Engineer: A leucine near the N-terminus of the target, UPF0122 protein J5718_00975 from a Lachnospiraceae bacterium, sits where both chains of our antibody Fv meet it.

Target: MSTGNADEALKEIVELTRLYDVYGALLSEHKKEIFESYVLDNYSLAEIAEQVNLSRQGVRDIVKRCSKELQEAENKLGFLKKMDNVSEMVEKTLKKTDDIEIRGELREILSLLMT

Starting Fv: VH: QVQLQESGPGLVKPSETLSLTCTVSGGSISGTNVLWGWIRQPPGKGLEWIGSINYEGSASYNPSLKSRVTISVDTSKNQFSLKMNSMTAADTAVYYCARFTFTRLSPSGRGTASHVDYWGQGTLVTVSS VL: QSALTQPPSVSGAPGQRVAISCTGSSANIGGGAGVHWYQQLPRTAPKLLIYGNTKRPSGVPDRFSGSQSGTSASLVITGLQPEDEADYFCQSLDVRKAAWVFGTGTKVTVL

This is the structural model for those sequences.
Amino acid sequence: MSTGNADEALKEIVELTRLYDVYGALLSEHKKEIFESYVLDNYSLAEIAEQVNLSRQGVRDIVKRCSKELQEAENKLGFLKKMDNVSEMVEKTLKKTDDIEIRGELREILSLLMT
Amino acid sequence: QVQLQESGPGLVKPSETLSLTCTVSGGSISGTNVLWGWIRQPPGKGLEWIGSINYEGSASYNPSLKSRVTISVDTSKNQFSLKMNSMTAADTAVYYCARFTFTRLSPSGRGTASHVDYWGQGTLVTVSS
Amino acid sequence: QSALTQPPSVSGAPGQRVAISCTGSSANIGGGAGVHWYQQLPRTAPKLLIYGNTKRPSGVPDRFSGSQSGTSASLVITGLQPEDEADYFCQSLDVRKAAWVFGTGTKVTVL
Repeated sequence: MSTGNADEALKEIVELTRLYDVYGALLSEHKKEIFESYVLDNYSLAEIAEQVNLSRQGVRDIVKRCSKELQEAENKLGFLKKMDNVSEMVEKTLKKTDDIEIRGELREILSLLMT
Repeated sequence: QVQLQESGPGLVKPSETLSLTCTVSGGSISGTNVLWGWIRQPPGKGLEWIGSINYEGSASYNPSLKSRVTISVDTSKNQFSLKMNSMTAADTAVYYCARFTFTRLSPSGRGTASHVDYWGQGTLVTVSS
Repeated sequence: QSALTQPPSVSGAPGQRVAISCTGSSANIGGGAGVHWYQQLPRTAPKLLIYGNTKRPSGVPDRFSGSQSGTSASLVITGLQPEDEADYFCQSLDVRKAAWVFGTGTKVTVL
């Protein structure tokens, strides 16, 4: 995860959640549990540290490493970027047609991309 | 139970800077996985997100307002604030401070439930010459 | 693109059912961001009514329900009561721009 965008707190949370949805299976089970508790479940660093018997900084370091692993997967594979590009193209195409059957098929494609 | 209260001037002259403060009580601003932010509502109109900040000072802004908005946090006072430059009559609105929270949509972790769980009372800011 | 689309108004008699639609895109409702609803009584701050598409916070009556499908969402009020006369806003998060988006708002009138 790039820290050069430190003045974009919402962007960071949103990006990590999206990366986790695609690449979370790449994280080790221990790191995955800690990452989920922090990013998805809204537990404090102190609460997680107590649960897993680590310091607050130790938990923060694990979250940072998970973020880096997820970002590196996206840098190499680009699945998130491709999914966004295709979704945008489908939505633009939807605006160009009134054919009910074609619009239905385009919406099905969007549904597959959202899963 | 967390409570949010806006404070600041109710009247601002055109071209001047609005400065508002939100005081958090009944809880700590240093909570994790929440954002603190500002939302405004012109009289009789809809809601517009202005920006948000975490307790470490990392902020995000509505792209349409970003060039003239600054949000800051002071954890020692349990407060966060809004500055908005170059005010015009179009900026007349009720300004709310708010707490934003993130939770899973399901146990499997799919999606982000990102909503406002606490609102301030709101403070009317009128921009008038 | 910056706002979620809602009907400007809906109305119903006491006891009736009203539904409020909220239409977005793959960048927000369809991007897995969830849809949340706020009730704003006259001259008051908004209040969280539904979060995470369907969940009610403590104290919200079960006559309020939410749902989401594709890039759209719906708030349904059954057993409409006079105190339900208010403005209702949907909200989601644009996951590509990392920006909060609110609906255009719907005034519910109880006849």

Analyst: That is target L10, numbering each chain sequentially. All structures here are models, and the binding outcomes are predicted from them rather than measured.

Engineer: What does the first trial, VH N33->T/VH G111->M/VL S26->D/VL R96->Y, do?

Analyst: It is predicted to destabilize the complex greatly, leaving no reliable pose. In the parent sequence, VH N33 hydrogen-bonds to the backbone of target Y38 and Y43, VH G111 grazes target D21, VL S26 hydrogen-bonds to target E91, and VL R96 pairs with target D84. Aspartate beside E91 may be repelled, and tyrosine cannot form a salt bridge, but no substitution is isolated.

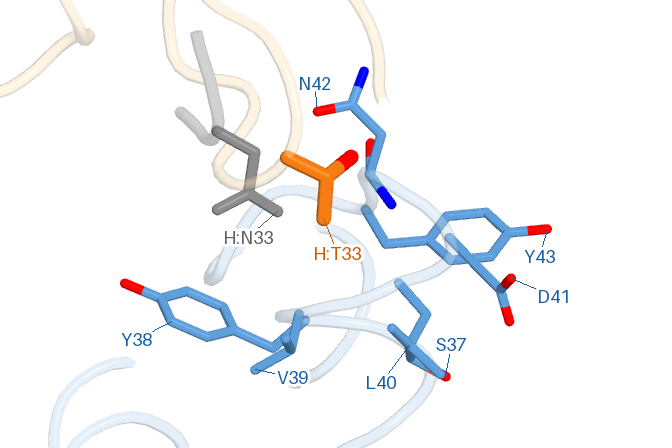
VH N33->T near target Y38 and Y43, with the old side chain gray, the new orange and target residues blue. Throughout, dashed lines are the polar contacts of just the one model drawn; a bond that most other predictions lack is treated as absent in the text.

Engineer: And VH S60->Y/VL V95->T?

Analyst: Severe destabilization is predicted, with no dependable pose. VH S60, in CDR-H2, hydrogen-bonds to the backbone of target A9 and L10, while VL V95, in CDR-L3, rests against target V14 and R18. The pair replaces a small hydrogen-bonding residue with a ring and makes a hydrophobic contact more polar.

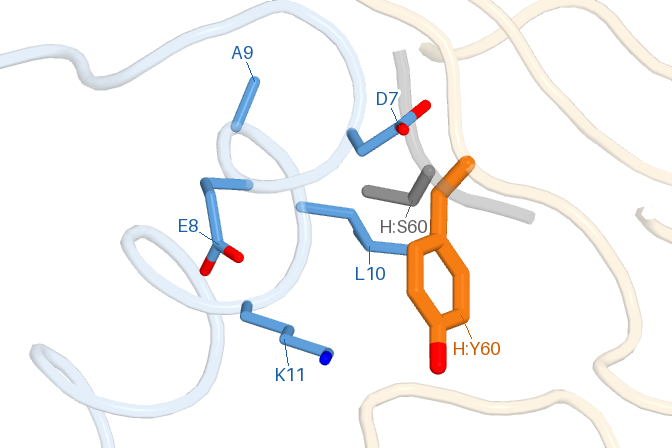
VH S60->Y beside target E8, A9 and L10.

Engineer: What about VH S58->Y/VH A59->G/VH G111->L/VL V95->G?

Analyst: These are predicted to destabilize the complex sharply, and its arrangement becomes uncertain. VH S58 and A59 hold the backbone of target A6, E8 and A9. Added bulk and flexibility could disturb that pairing, and glycine removes the VL V95 side chain altogether.

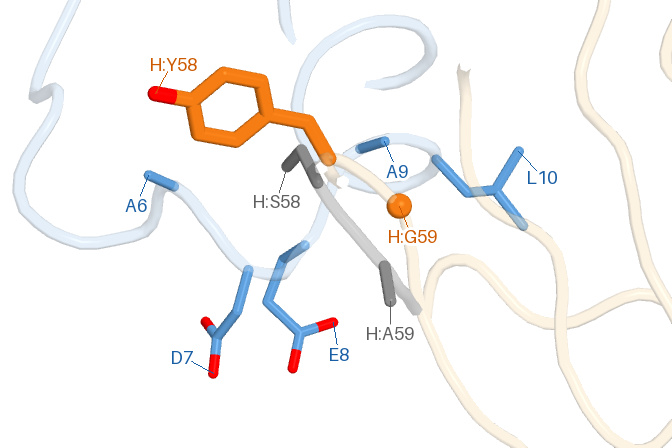
VH S58->Y/VH A59->G, laid onto the parent's pose near target A6 to L10.

Engineer: What does VH S60->Y do alone?

Analyst: It too is predicted to destabilize the complex greatly, without a trustworthy pose. In this parent sequence, tyrosine probably cannot fit while preserving the serine's backbone hydrogen bonds.

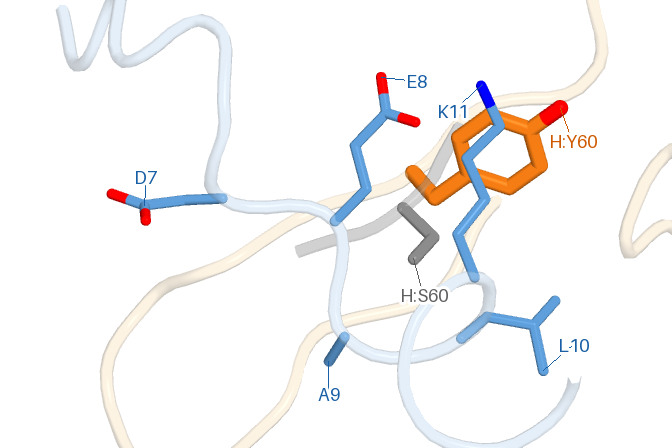
VH S60->Y alongside target D7 to K11.

Engineer: And VL A98->Q?

Analyst: The prediction is strong destabilization, with no settled pose. This CDR-L3 alanine nestles against target L10, K11 and V14, where a longer, polar side chain plausibly lacks room.

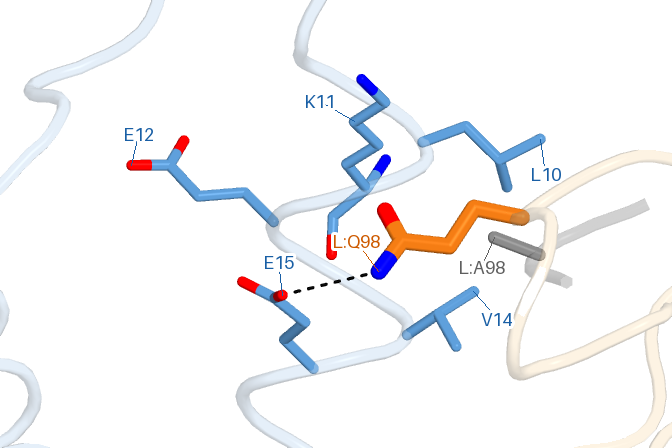
VL A98->Q near target L10, K11 and V14.

Engineer: How does VH T32->V/VH A59->Y/VH S60->F/VL V95->L fare?

Analyst: It is predicted to destabilize the complex heavily, and no credible pose emerges. VH T32 and S60 both give up hydroxyls that can bond to target backbone, and neighboring rings may crowd CDR-H2. Their separate effects are unknown.

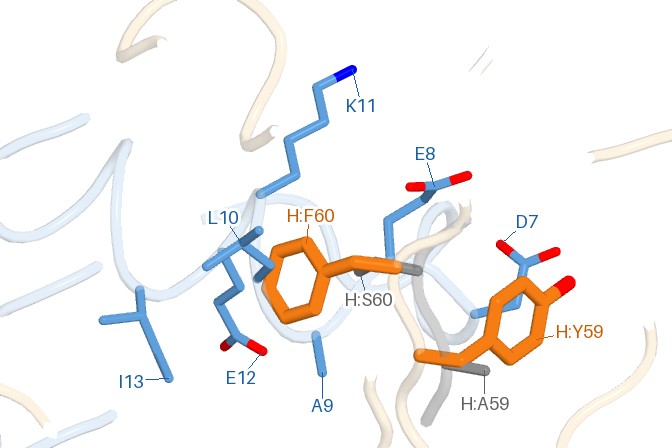
VH A59->Y/VH S60->F, laid onto the parent's pose near target E8 to L10.

Engineer: What about VH R104->N?

Analyst: This is predicted to destabilize the complex. The CDR-H3 arginine forms salt bridges with target E36 and D41 and lies against L40. Asparagine, shorter and neutral, only brushes L40 and D41. Packing on target I13 and V14 also slips elsewhere, suggesting a wider shift.

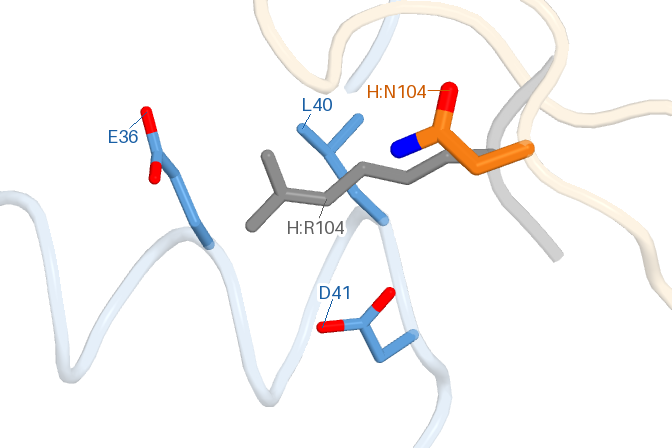
VH R104->N near target E36, L40 and D41.

Engineer: And VH T32->N?

Analyst: Predicted stability is essentially unchanged, and the parent sequence stays. The CDR-H1 threonine bonds to the backbone of target Y43 and touches S44. Asparagine makes no lasting contact, so those interactions appear dispensable.

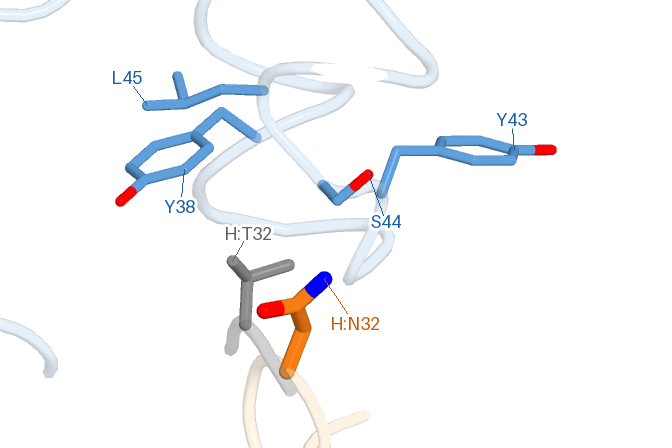
VH T32->N near target Y43 and S44.

Engineer: What follows from VH L35->S/VH R104->I/VH G111->R/VL A98->S?

Analyst: A large destabilization is predicted, with the pose unresolved. VH L35 covers target L10 and I13, so both serines put polar groups against a hydrophobic patch. Isoleucine also removes the charge facing target E36 and D41. Any of these could contribute.

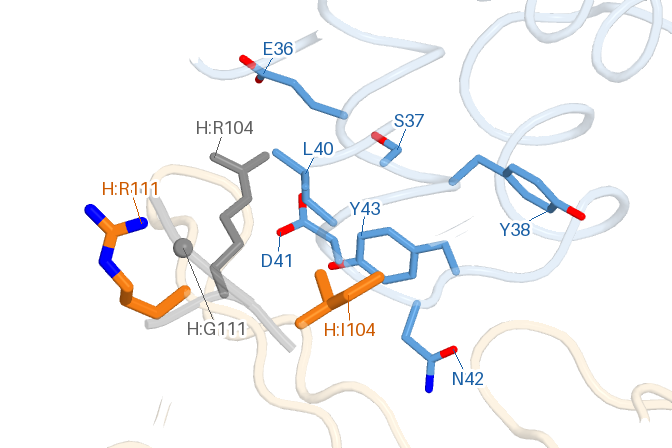
VH R104->I/VH G111->R, laid onto the parent's pose near target E36, L40 and D41.

Engineer: And VH S58->H/VH R104->S/VL V95->A/VL R96->Y?

Analyst: Together they are predicted to destabilize the complex severely, leaving no convincing pose. Both arginines lose the charge behind their salt bridges, alanine offers target V14 less surface, and histidine replaces a compact serine bonded to target backbone. The cost cannot be apportioned.

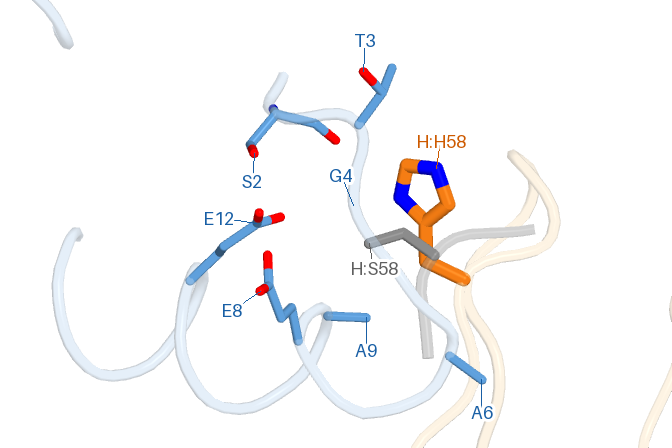
VH S58->H near target A6, E8 and A9.

Engineer: What does VH L35->F do?

Analyst: It is predicted to stabilize the complex, and this becomes the parent sequence. The CDR-H1 phenylalanine keeps leucine's contacts with target L10 and I13 and adds A9, probably filling the hydrophobic patch more completely. VH T112 now meets target L40, while VH W49 loses target L10 and VH S60 loses its backbone hydrogen bonds.

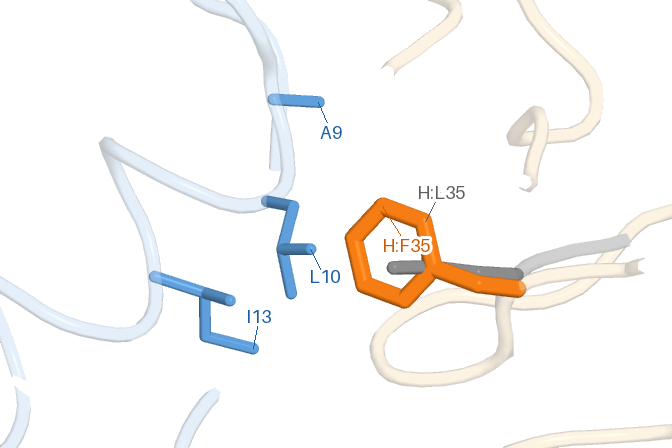
VH L35->F against target A9, L10 and I13.

Engineer: And VH T112->I/VL W100->Y?

Analyst: The pair is predicted to stabilize the complex further and is carried forward. In CDR-H3, threonine touched target L40, whereas isoleucine lies along target I13, V14 and T17, a helical face suited to a nonpolar side chain. VL Y100 touches target L10 as tryptophan did. The new packing is a plausible cause, though neither substitution is isolated.

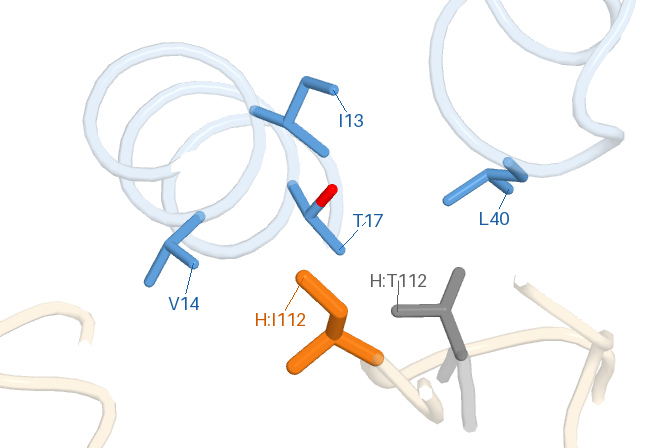
VH T112->I near target I13, V14, T17 and L40.

Engineer: What about VH S60->Y/VH R110->P?

Analyst: They are predicted to destabilize the complex, so neither is kept. Serine now touches only target L10, and tyrosine extends this to E8 and K11. Proline rests on target D21, which arginine only skimmed. These contacts do not explain the loss, though VL V95 leaves target V14 and proline may constrain CDR-H3.

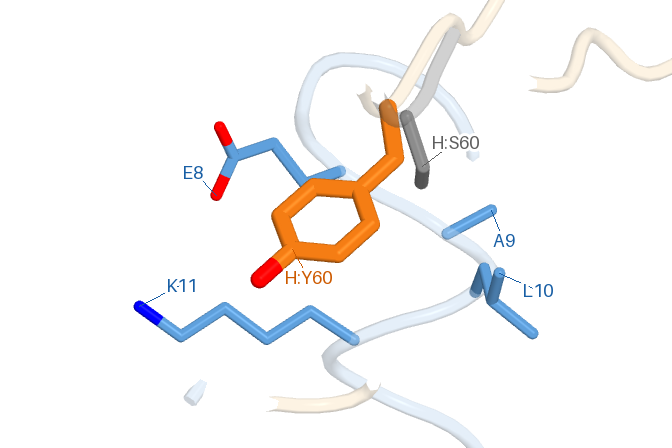
VH S60->Y against target E8, L10 and K11.

Engineer: And VH N33->R/VH I112->T/VL V95->F/VL A99->Q?

Analyst: This set is predicted to destabilize the complex and is dropped. VH R33 keeps the backbone bond to target Y38 and reaches I13, VL F95 keeps valine's partners, and VL position 99 stays out of steady contact. VH T112 retains target T17 but loses I13 and V14, which may be the cost.

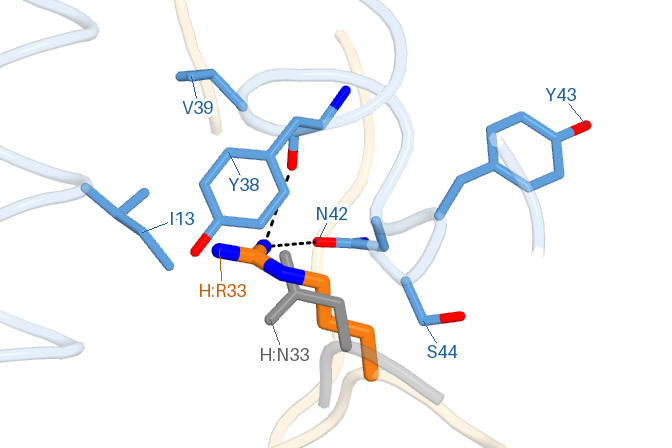
VH N33->R near target I13, Y38 and N42.

Engineer: How about VH S60->Y/VH L105->K/VL S26->M/VL V35->A?

Analyst: The combination is predicted to stabilize the complex and becomes the parent sequence. In CDR-L1, serine contacted only target E91. Methionine keeps the backbone hydrogen bond and spreads across target S87, E91, L110, L113 and M114, a partly hydrophobic surface that suits its flexible chain. VH Y60 again covers target E8, L10 and K11, perhaps accommodated because the serine's hydrogen bonds are already gone. VH K105 and VL A35, like their predecessors, make no persistent contact, and VH R104 loses its salt bridges. No single substitution can take the credit.

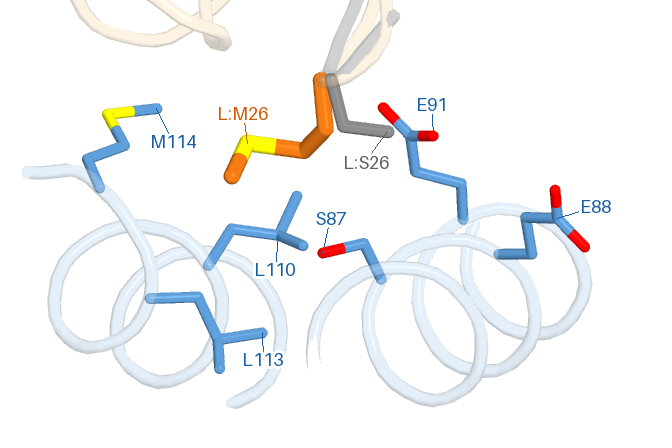
VL S26->M against target S87, E91, L110, L113 and M114.

Engineer: Which design is best overall?

Analyst: This last one, predicted to form a far more stable complex than the start, with a confidently modeled interface. It carries VH L35->F/VH S60->Y/VH L105->K/VH T112->I/VL S26->M/VL V35->A/VL W100->Y.

Final Fv: VH: QVQLQESGPGLVKPSETLSLTCTVSGGSISGTNVFWGWIRQPPGKGLEWIGSINYEGSAYYNPSLKSRVTISVDTSKNQFSLKMNSMTAADTAVYYCARFTFTRKSPSGRGIASHVDYWGQGTLVTVSS VL: QSALTQPPSVSGAPGQRVAISCTGSMANIGGGAGAHWYQQLPRTAPKLLIYGNTKRPSGVPDRFSGSQSGTSASLVITGLQPEDEADYFCQSLDVRKAAYVFGTGTKVTVL

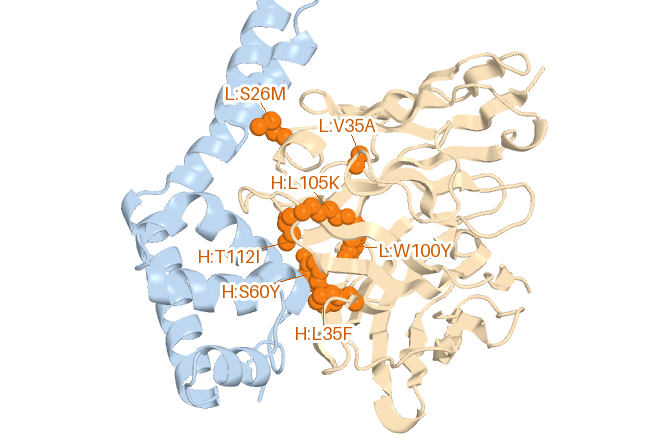
The final complex, with the target pale blue, the binder pale orange and substituted side chains as orange spheres.

Engineer: So what does this target want from a binder?

Analyst: The predictions chiefly favor hydrophobic coverage of the target helix bearing A9, L10, I13, V14 and T17: an aromatic ring at VH 35, a branched nonpolar residue at VH 112 and a small one at VL 98. The best model also sets VL M26 against target L110, L113 and M114, with VH S58 bonding to target backbone, VH K66 pairing with target E8, and VL R96 with target D84 and E88.

They disfavor glutamine at VL 98, and asparagine at VH 104, at least while the arginine there holds its salt bridges. Bulk in CDR-H2 calls for caution: tyrosine at VH 60 is strongly disfavored in the starting sequence and accompanies a predicted gain only in combination with other substitutions.